The site on this anti-sigma factor antagonist from Crateriforma conspicua posed a problem of mixed chemistry. Its helices presented valines, leucines and a phenylalanine among serines, histidines and charged, mostly basic, side chains. A binder had to cover the nonpolar surface while leaving the polar groups with either a partner or access to water.

Target sequence: MIDYRTEVVGKNEDVLVVHLRGRMDSVTSDFLFDVFSSQVESDLNRVVIDCEELDYVSSSGLAALVRLHSRLRKAGGIVKLAAVNSSITDVLRVVHFEKLFGIYDTVDDAVLAF

Starting binder, a minibinder of 68 residues: SEEARRLRRKYNRAHDRFVASNSQRAKKRYVEAGIEYLEEINGPDDPKIRFGLEILREVLREIEAAEN

Co-folded model of the target and the binder:
Amino acid sequence: MIDYRTEVVGKNEDVLVVHLRGRMDSVTSDFLFDVFSSQVESDLNRVVIDCEELDYVSSSGLAALVRLHSRLRKAGGIVKLAAVNSSITDVLRVVHFEKLFGIYDTVDDAVLAF
Amino acid sequence: SEEARRLRRKYNRAHDRFVASNSQRAKKRYVEAGIEYLEEINGPDDPKIRFGLEILREVLREIEAAEN
């Protein structure tokens, strides 16, 4: 089961931060990203995913981030990942997803890098 | 090995093409090249490479499902 909350931040209120908590698997990731994709319309295409409270991410959960990347790129935006634990970071490097996204230690760092 | 180096270069080129075009065709080629490369270097059965293969195979399944 995954919980989420969103907030809009930045000096221009132009960065969407998505805080995830719990477990992200194929069923919950599909639902979650469908919901968030409807909120990331043309005005909010700068997205930070806060992973600090994620207990578990499945391979299908990480695959869903590629879908989000493709959608936001069409709008001229980007997805950044924050507070990803070291084991997940190592896997992201293996699959070269760090080249697709930005990976940051904190949400604040990710927001400032926009 | 020489084959691993060749596949790594192929994967890097496919990545650059996907970033440049953002097309489903380029995404599929990128993911396919990644699977081929990771399979080549997974001789020691590295858990991180296995999980990476799971990710890339899931992305490929999603692409193929969307084509139908």

Nothing was measured in the laboratory: the structures and all effects on binding were a model's predictions.

At the start, the binder's first helix lay against target His69, Arg73, His96, Lys99 and Leu100. Its second helix reached target Val94 and Val95, and its third ran along the target's Ser58 to Arg67 stretch and also met Asp90, Val91, Val95 and Phe97. Each round altered the working design, meaning the best binder so far, and was compared with it.

## Round 1: Val19Glu

Val19, in the binder's first helix, made a backbone hydrogen bond with target Arg73. The predicted effect of Val19Glu was positive, and the substitution entered the working design.

Glutamate kept that bond and added a salt bridge to Arg73, a hydrogen bond to target His69 and contact with Leu100. These gains plausibly outweighed the loss of a hydrogen bond between binder Tyr30 and the target backbone.

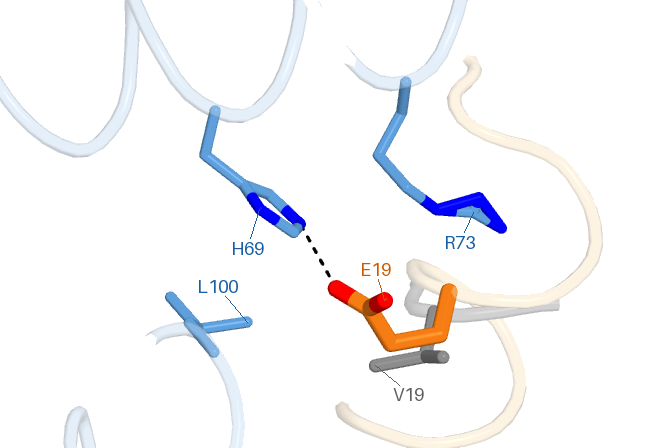
Val19Glu, with the old side chain in gray, the new one in orange, and target His69, Arg73 and Leu100 in blue. Throughout, dashed lines are the polar contacts of just the one model drawn; the text counts only contacts that most of the models share.

## Round 2: Val59Trp

Val59Trp enlarged a third-helix residue that rested on target Ala63 and Val66. It was expected to reduce affinity and was dropped.

Tryptophan kept Val66 and reached target Phe97 and Leu100, but left Ala63, while binder Phe18, Glu19 and Leu56 all lost contacts. The bulky ring may have unsettled the surrounding fit.

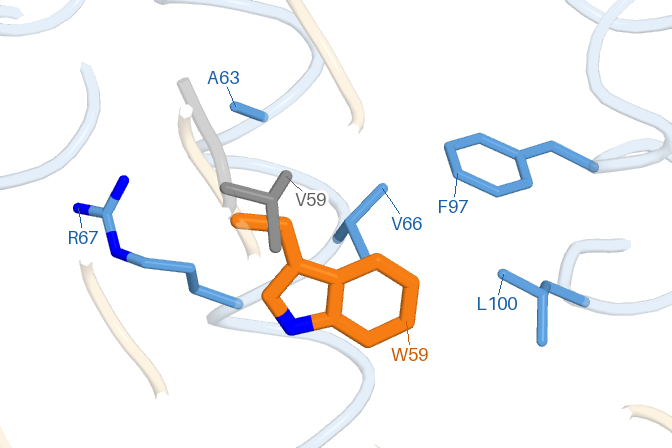
Val59Trp with target Ala63, Val66, Arg67, Phe97 and Leu100.

## Round 3: Lys27Asn

Lys27, in the second helix, only grazed target Val66, Arg67 and Ser70. Lys27Asn had a negative predicted effect, so lysine stayed.

Asparagine made no lasting contact with the target, and binder Glu19 and Leu56 lost packing. The shorter, polar side chain probably could not cover the surface within lysine's reach.

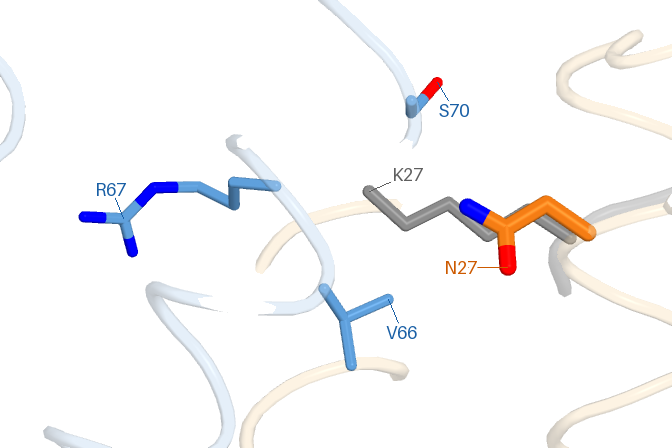
Lys27Asn with target Val66, Arg67 and Ser70.

## Round 4: Phe51Tyr and Glu62Leu

Two third-helix positions changed together. Phe51 had nestled among target Ser58, Ser59, Leu62 and Val91, and Glu62 had formed a salt bridge with target Arg67. Phe51Tyr with Glu62Leu was predicted to reduce affinity, and neither was kept.

Tyrosine hydrogen-bonded to the backbone of target Val57 and Ser59 but lost Leu62. The new leucine gave up the salt bridge and merely brushed target Ala63. Either loss could have been responsible.

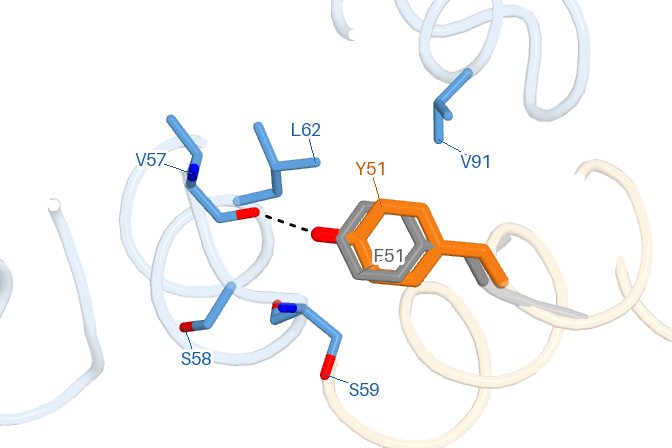
Phe51Tyr with target Val57, Ser58, Ser59, Leu62 and Val91.

## Round 5: Asn12Asp and His15Val

In the first helix, Asn12 hydrogen-bonded to target Lys99, and His15 leaned on Lys99 and Leu100. Together, Asn12Asp and His15Val were expected to enhance affinity greatly, and both were carried forward.

Aspartate hydrogen-bonded to target His96, while valine touched His96, Lys99 and Leu100. Nearby, binder Asp16 gained a salt bridge to Lys99, binder Tyr11 bonded to the backbone of target Val94, and binder Phe18 reached target Val66, although the third helix lost contact with Phe97. A smaller nonpolar side chain and an added acid may have seated the helix better on this partly basic surface. Neither substitution was tried alone, so the credit belonged to the pair.

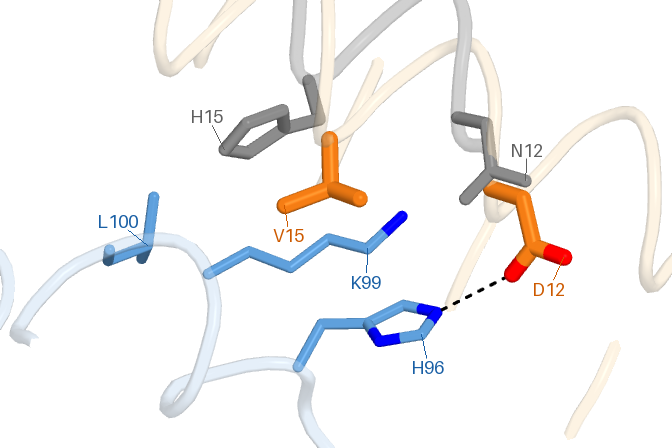
Asn12Asp and His15Val with target His96, Lys99 and Leu100.

## Round 6: Lys27Gln

Binder Lys27 now rested against target Val66. For Lys27Gln the predicted effect was strongly negative, and the working design stood.

Glutamine hydrogen-bonded to target Ser70 but left Val66. Binder Tyr11 lost its bond to the target backbone, and binder Val15 lost target His96 and Leu100. The new polar contact apparently came at the expense of nonpolar packing and the seating of the first helix.

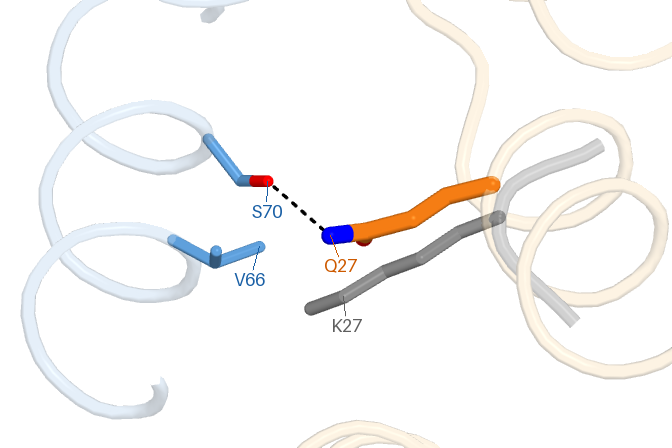
Lys27Gln with target Val66 and Ser70.

## Round 7: Lys27Leu

Lys27Leu put a pure hydrocarbon in place of the lysine beside target Val66. Predicted affinity was about the same, and lysine was retained.

Leucine preserved the Val66 contact, with some packing gained and lost elsewhere. Since both amides had fared poorly, lysine's hydrocarbon stem probably mattered more here than its charge.

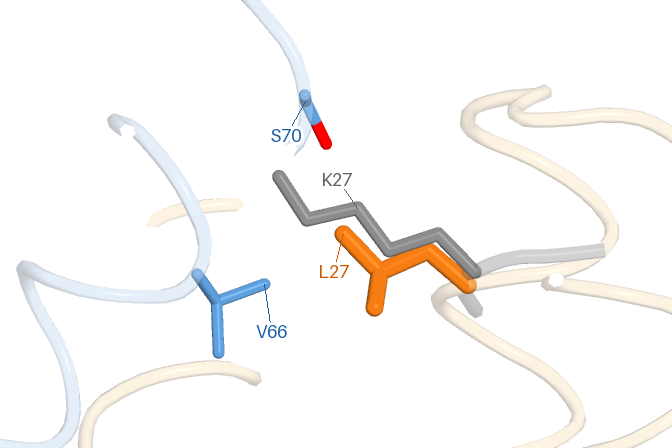
Lys27Leu with target Val66 and Ser70.

## Round 8: Leu38Ile

Leu38Ile exchanged a second-helix leucine, which sat against target Val94, for its isomer. The substitution was expected to reduce affinity sharply and was discarded.

The model could not place this binder reliably, so no contacts explained the result. Isoleucine branches closer to the backbone and might have fitted poorly, but that remained a guess.

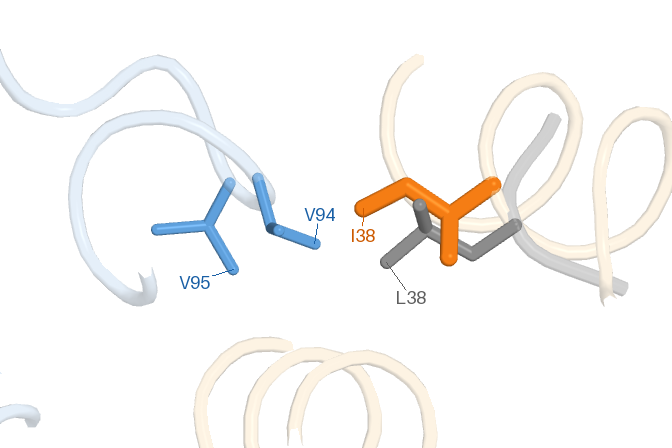
Leu38Ile with target Val94 and Val95.

## Round 9: Glu19Val

Binder Glu19 held target Arg73 through a salt bridge and a backbone hydrogen bond, and Glu19Val restored the starting residue. The predicted effect was positive, so valine rejoined the working design.

It kept the backbone bond and settled against target Lys99 and Leu100, while binder Val15 lost Leu100. The contrast with round 1 suggested that context mattered. With positions 12 and 15 changed, glutamate no longer touched target His69 or Leu100, and nonpolar packing may have become worth more than the salt bridge.

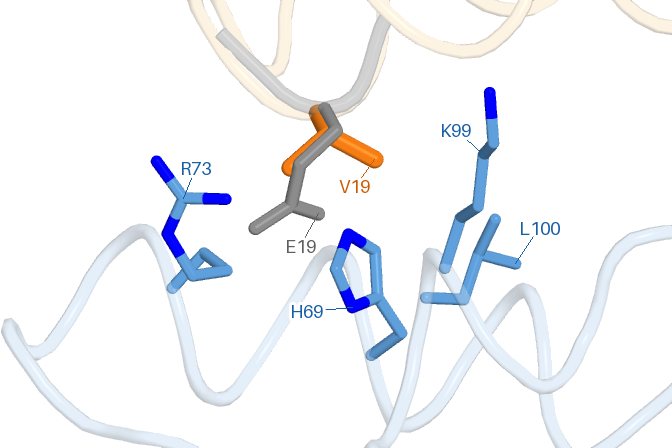
Glu19Val with target His69, Arg73, Lys99 and Leu100.

## Round 10: Glu58Phe

Glu58, in the third helix, touched target Ala63. Glu58Phe left expected affinity essentially unchanged and was not adopted.

The ring contacted target Ser60 as well as Ala63, but such small side chains perhaps offered it little surface to bury.

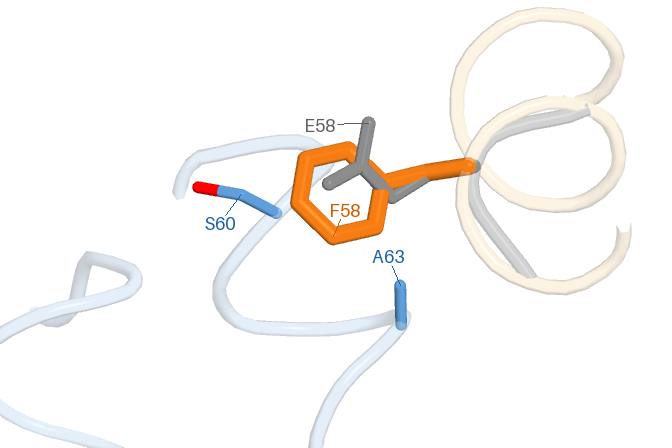
Glu58Phe with target Ser60 and Ala63.

## Round 11: Asn42Tyr and Phe51Met

Asn42Tyr altered a loop residue with no stable target contact, and Phe51Met replaced the ring lying on target Ser58, Ser59, Leu62 and Val91. Their combined predicted effect was neutral, and neither was taken up.

Tyrosine did not engage the target, and methionine kept all those partners except Leu62. Binder Glu58 gained a hydrogen bond to target Ser60, while binder Phe18 lost target Val66. Methionine seemed an adequate nonpolar stand-in.

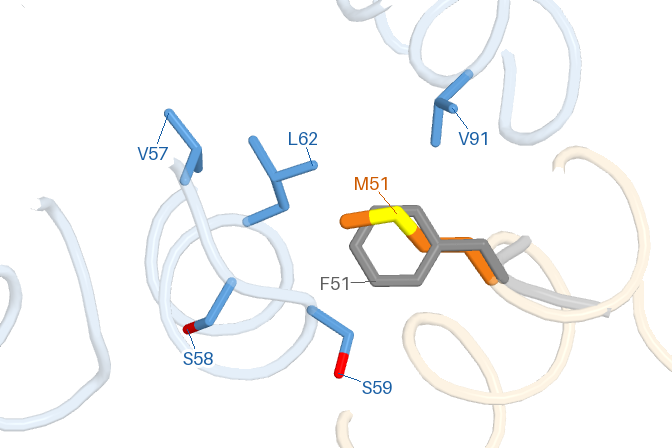
Phe51Met with target Val57, Ser58, Ser59, Leu62 and Val91.

## Round 12: Arg8Lys

Arg8, in the first helix, had no persistent partner on the target. Arg8Lys made no appreciable difference to predicted binding, so arginine remained.

Lysine found no partner either and preserved the charge, which likely left the interface undisturbed.

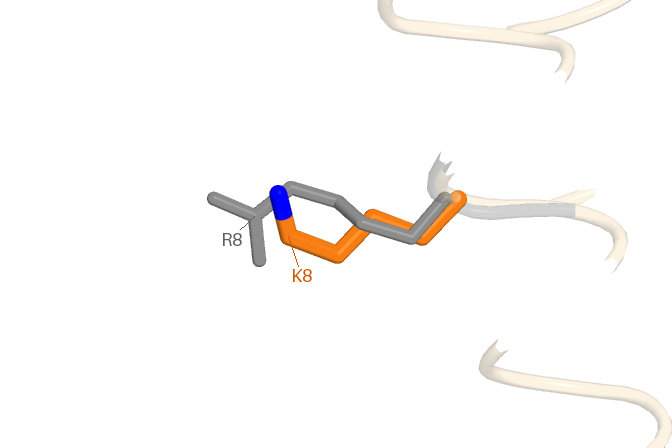
Arg8Lys, with no target residue near enough to be drawn.

## Round 13: Tyr30Asn and Glu58Asp

Second-helix Tyr30 hydrogen-bonded to the backbone of target Val95 and touched Leu100, while binder Glu58 lay on target Ala63. Shortening both, through Tyr30Asn and Glu58Asp, had a large negative predicted effect. The pair was rejected.

Asparagine lost contact with the target, whereas aspartate hydrogen-bonded to target Ser59 and the Ser60 backbone. Binder Tyr11 and Asp12 also lost their hydrogen bonds. Removing the tyrosine offered a plausible explanation, but the effects of the two substitutions could not be separated.

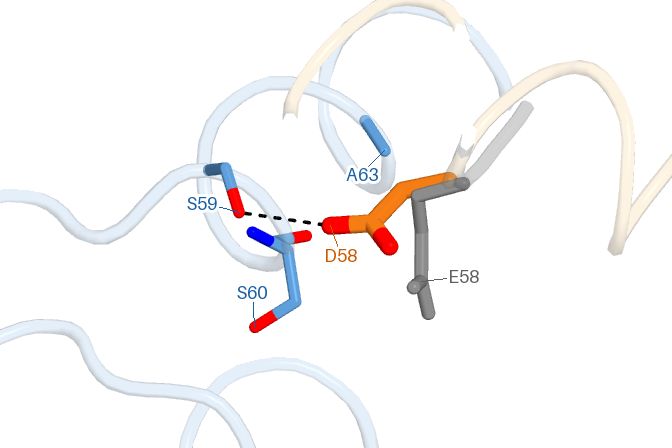
Glu58Asp with target Ser59, Ser60 and Ala63.

## Round 14: Tyr11Asn

Tyr11, in the first helix, lay across target Val95 and His96 and hydrogen-bonded to the Val94 backbone. Tyr11Asn was expected to reduce affinity, and tyrosine stayed.

Asparagine made only glancing contact with His96. Although able to form hydrogen bonds, it probably lacked both the reach and the broad face of tyrosine.

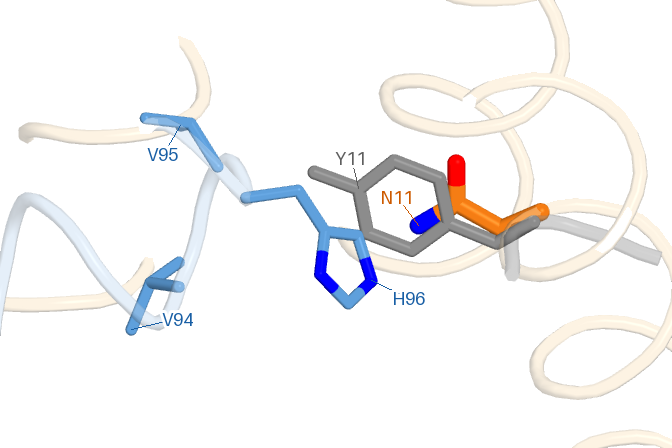
Tyr11Asn with target Val94, Val95 and His96.

## Round 15: Leu38Gln and Lys48Met

Binder Leu38 touched target Val94, and third-helix Lys48 lay along target Asp90 and Val91, forming a salt bridge with the aspartate. The prediction for Leu38Gln with Lys48Met was negative, so both were set aside.

Glutamine kept Val94 and bonded to its backbone. Methionine touched Asp90, Val91 and Val94 without the salt bridge, and binder Tyr11 lost target Val95. The cost may have come from the missing charge pair, from partly burying an amide, or from both.

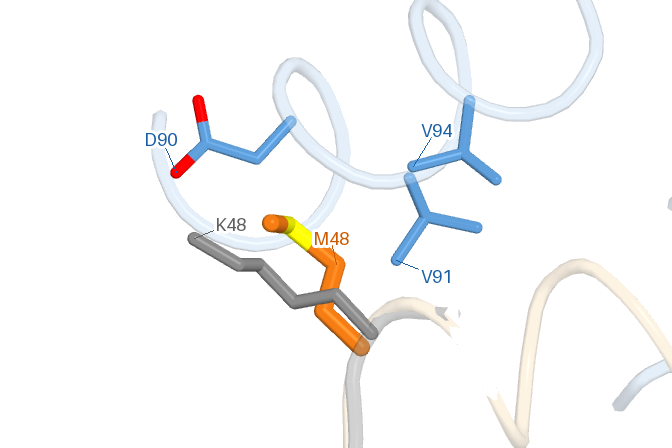
Lys48Met with target Asp90, Val91 and Val94.

## Round 16: Phe51Met

Phe51Met was now tried alone, again replacing the ring against target Ser58, Ser59, Leu62 and Val91. Expected affinity hardly moved, and phenylalanine was kept.

Methionine held only Ser59 and Val91, suggesting that this position did not require an aromatic ring or all of its contacts.

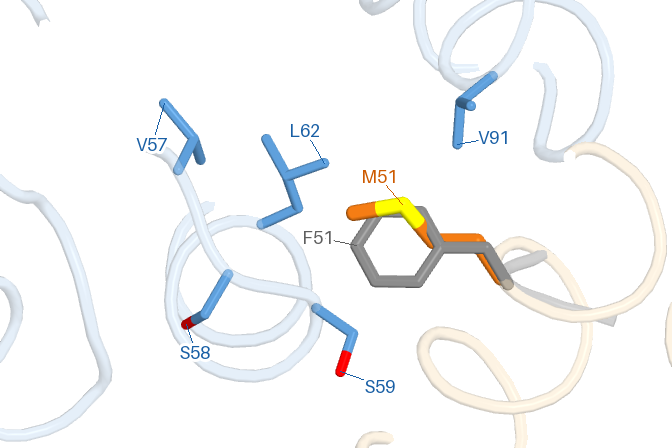
Phe51Met with target Val57, Ser58, Ser59, Leu62 and Val91.

## Round 17: Asn42Tyr

Loop residue Asn42 still made no lasting target contact. On its own, Asn42Tyr had a neutral predicted effect and was not carried forward.

Tyrosine likewise stayed unengaged, presumably because this position lay outside the interface.

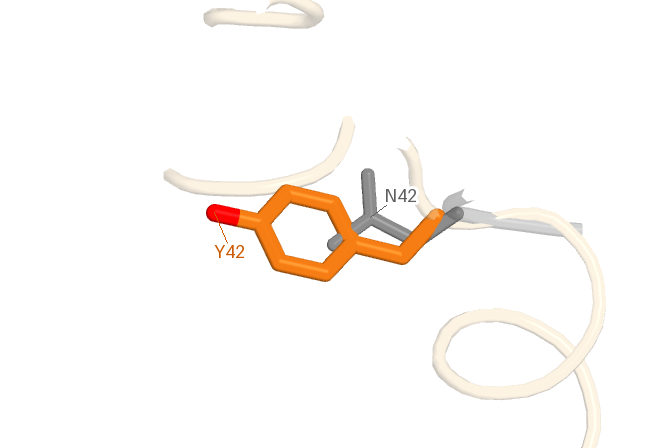
Asn42Tyr, with no target residue close enough to show.

## Round 18: Pro47Glu

Pro47Glu replaced a third-helix proline that had no regular contact with the target. Predicted affinity stayed level, and proline remained.

Glutamate did not engage the target either, which probably explained the indifference. Binder Val19 lost its contact with target Leu100 at no evident cost.

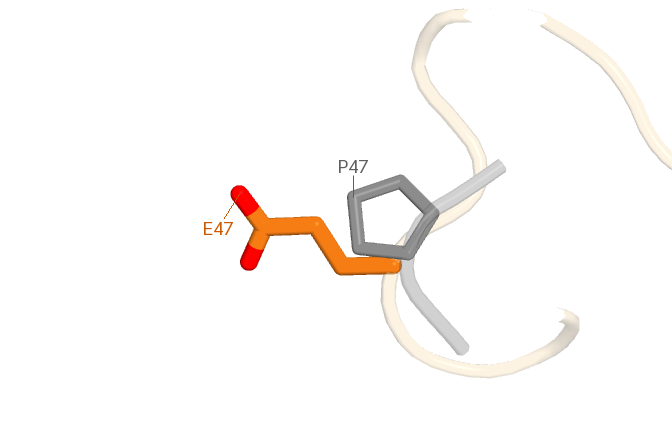
Pro47Glu, with no target residue near enough to appear.

## The resulting design

The best design overall was the working design from round 9, which was expected to bind far better than the start. Because position 19 had returned to valine, it differed only by Asn12Asp and His15Val. Its interface was predicted with confidence.

Final sequence: SEEARRLRRKYDRAVDRFVASNSQRAKKRYVEAGIEYLEEINGPDDPKIRFGLEILREVLREIEAAEN

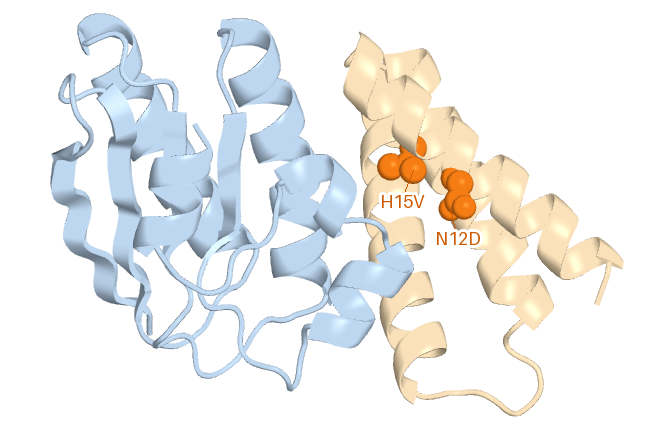
The whole final complex, with the target in pale blue, the binder in pale orange and the side chains that differ from the start as orange spheres.

## What this target wanted

On the binder's first helix, the predictions favored aspartate at 12 together with a compact nonpolar residue at 15, facing target His96 and Lys99 and accompanied by the salt bridge from binder Asp16. In that setting, valine was preferred to glutamate at 19. Around target Val94 and Val95, they favored leucine at binder position 38 and tyrosines at 11 and 30, which combined packing with hydrogen bonds to the target backbone. Binder position 27 was best served by a side chain offering hydrocarbon to target Val66.

On the third helix, the predictions accepted phenylalanine or methionine at 51 and preferred valine to tryptophan at 59. They were also consistent with keeping binder Lys48 and Glu62 paired with target Asp90 and Arg67, although the evidence for these two, as for Tyr30, came only from double substitutions. Binder positions 8, 42 and 47 tolerated the changes tried, as 58 tolerated phenylalanine.

The predictions argued against extra bulk at 59, isoleucine at 38, and amide side chains at 11 or 27. Designs that gained a hydrogen bond while giving up established packing or a salt bridge repeatedly lost predicted affinity.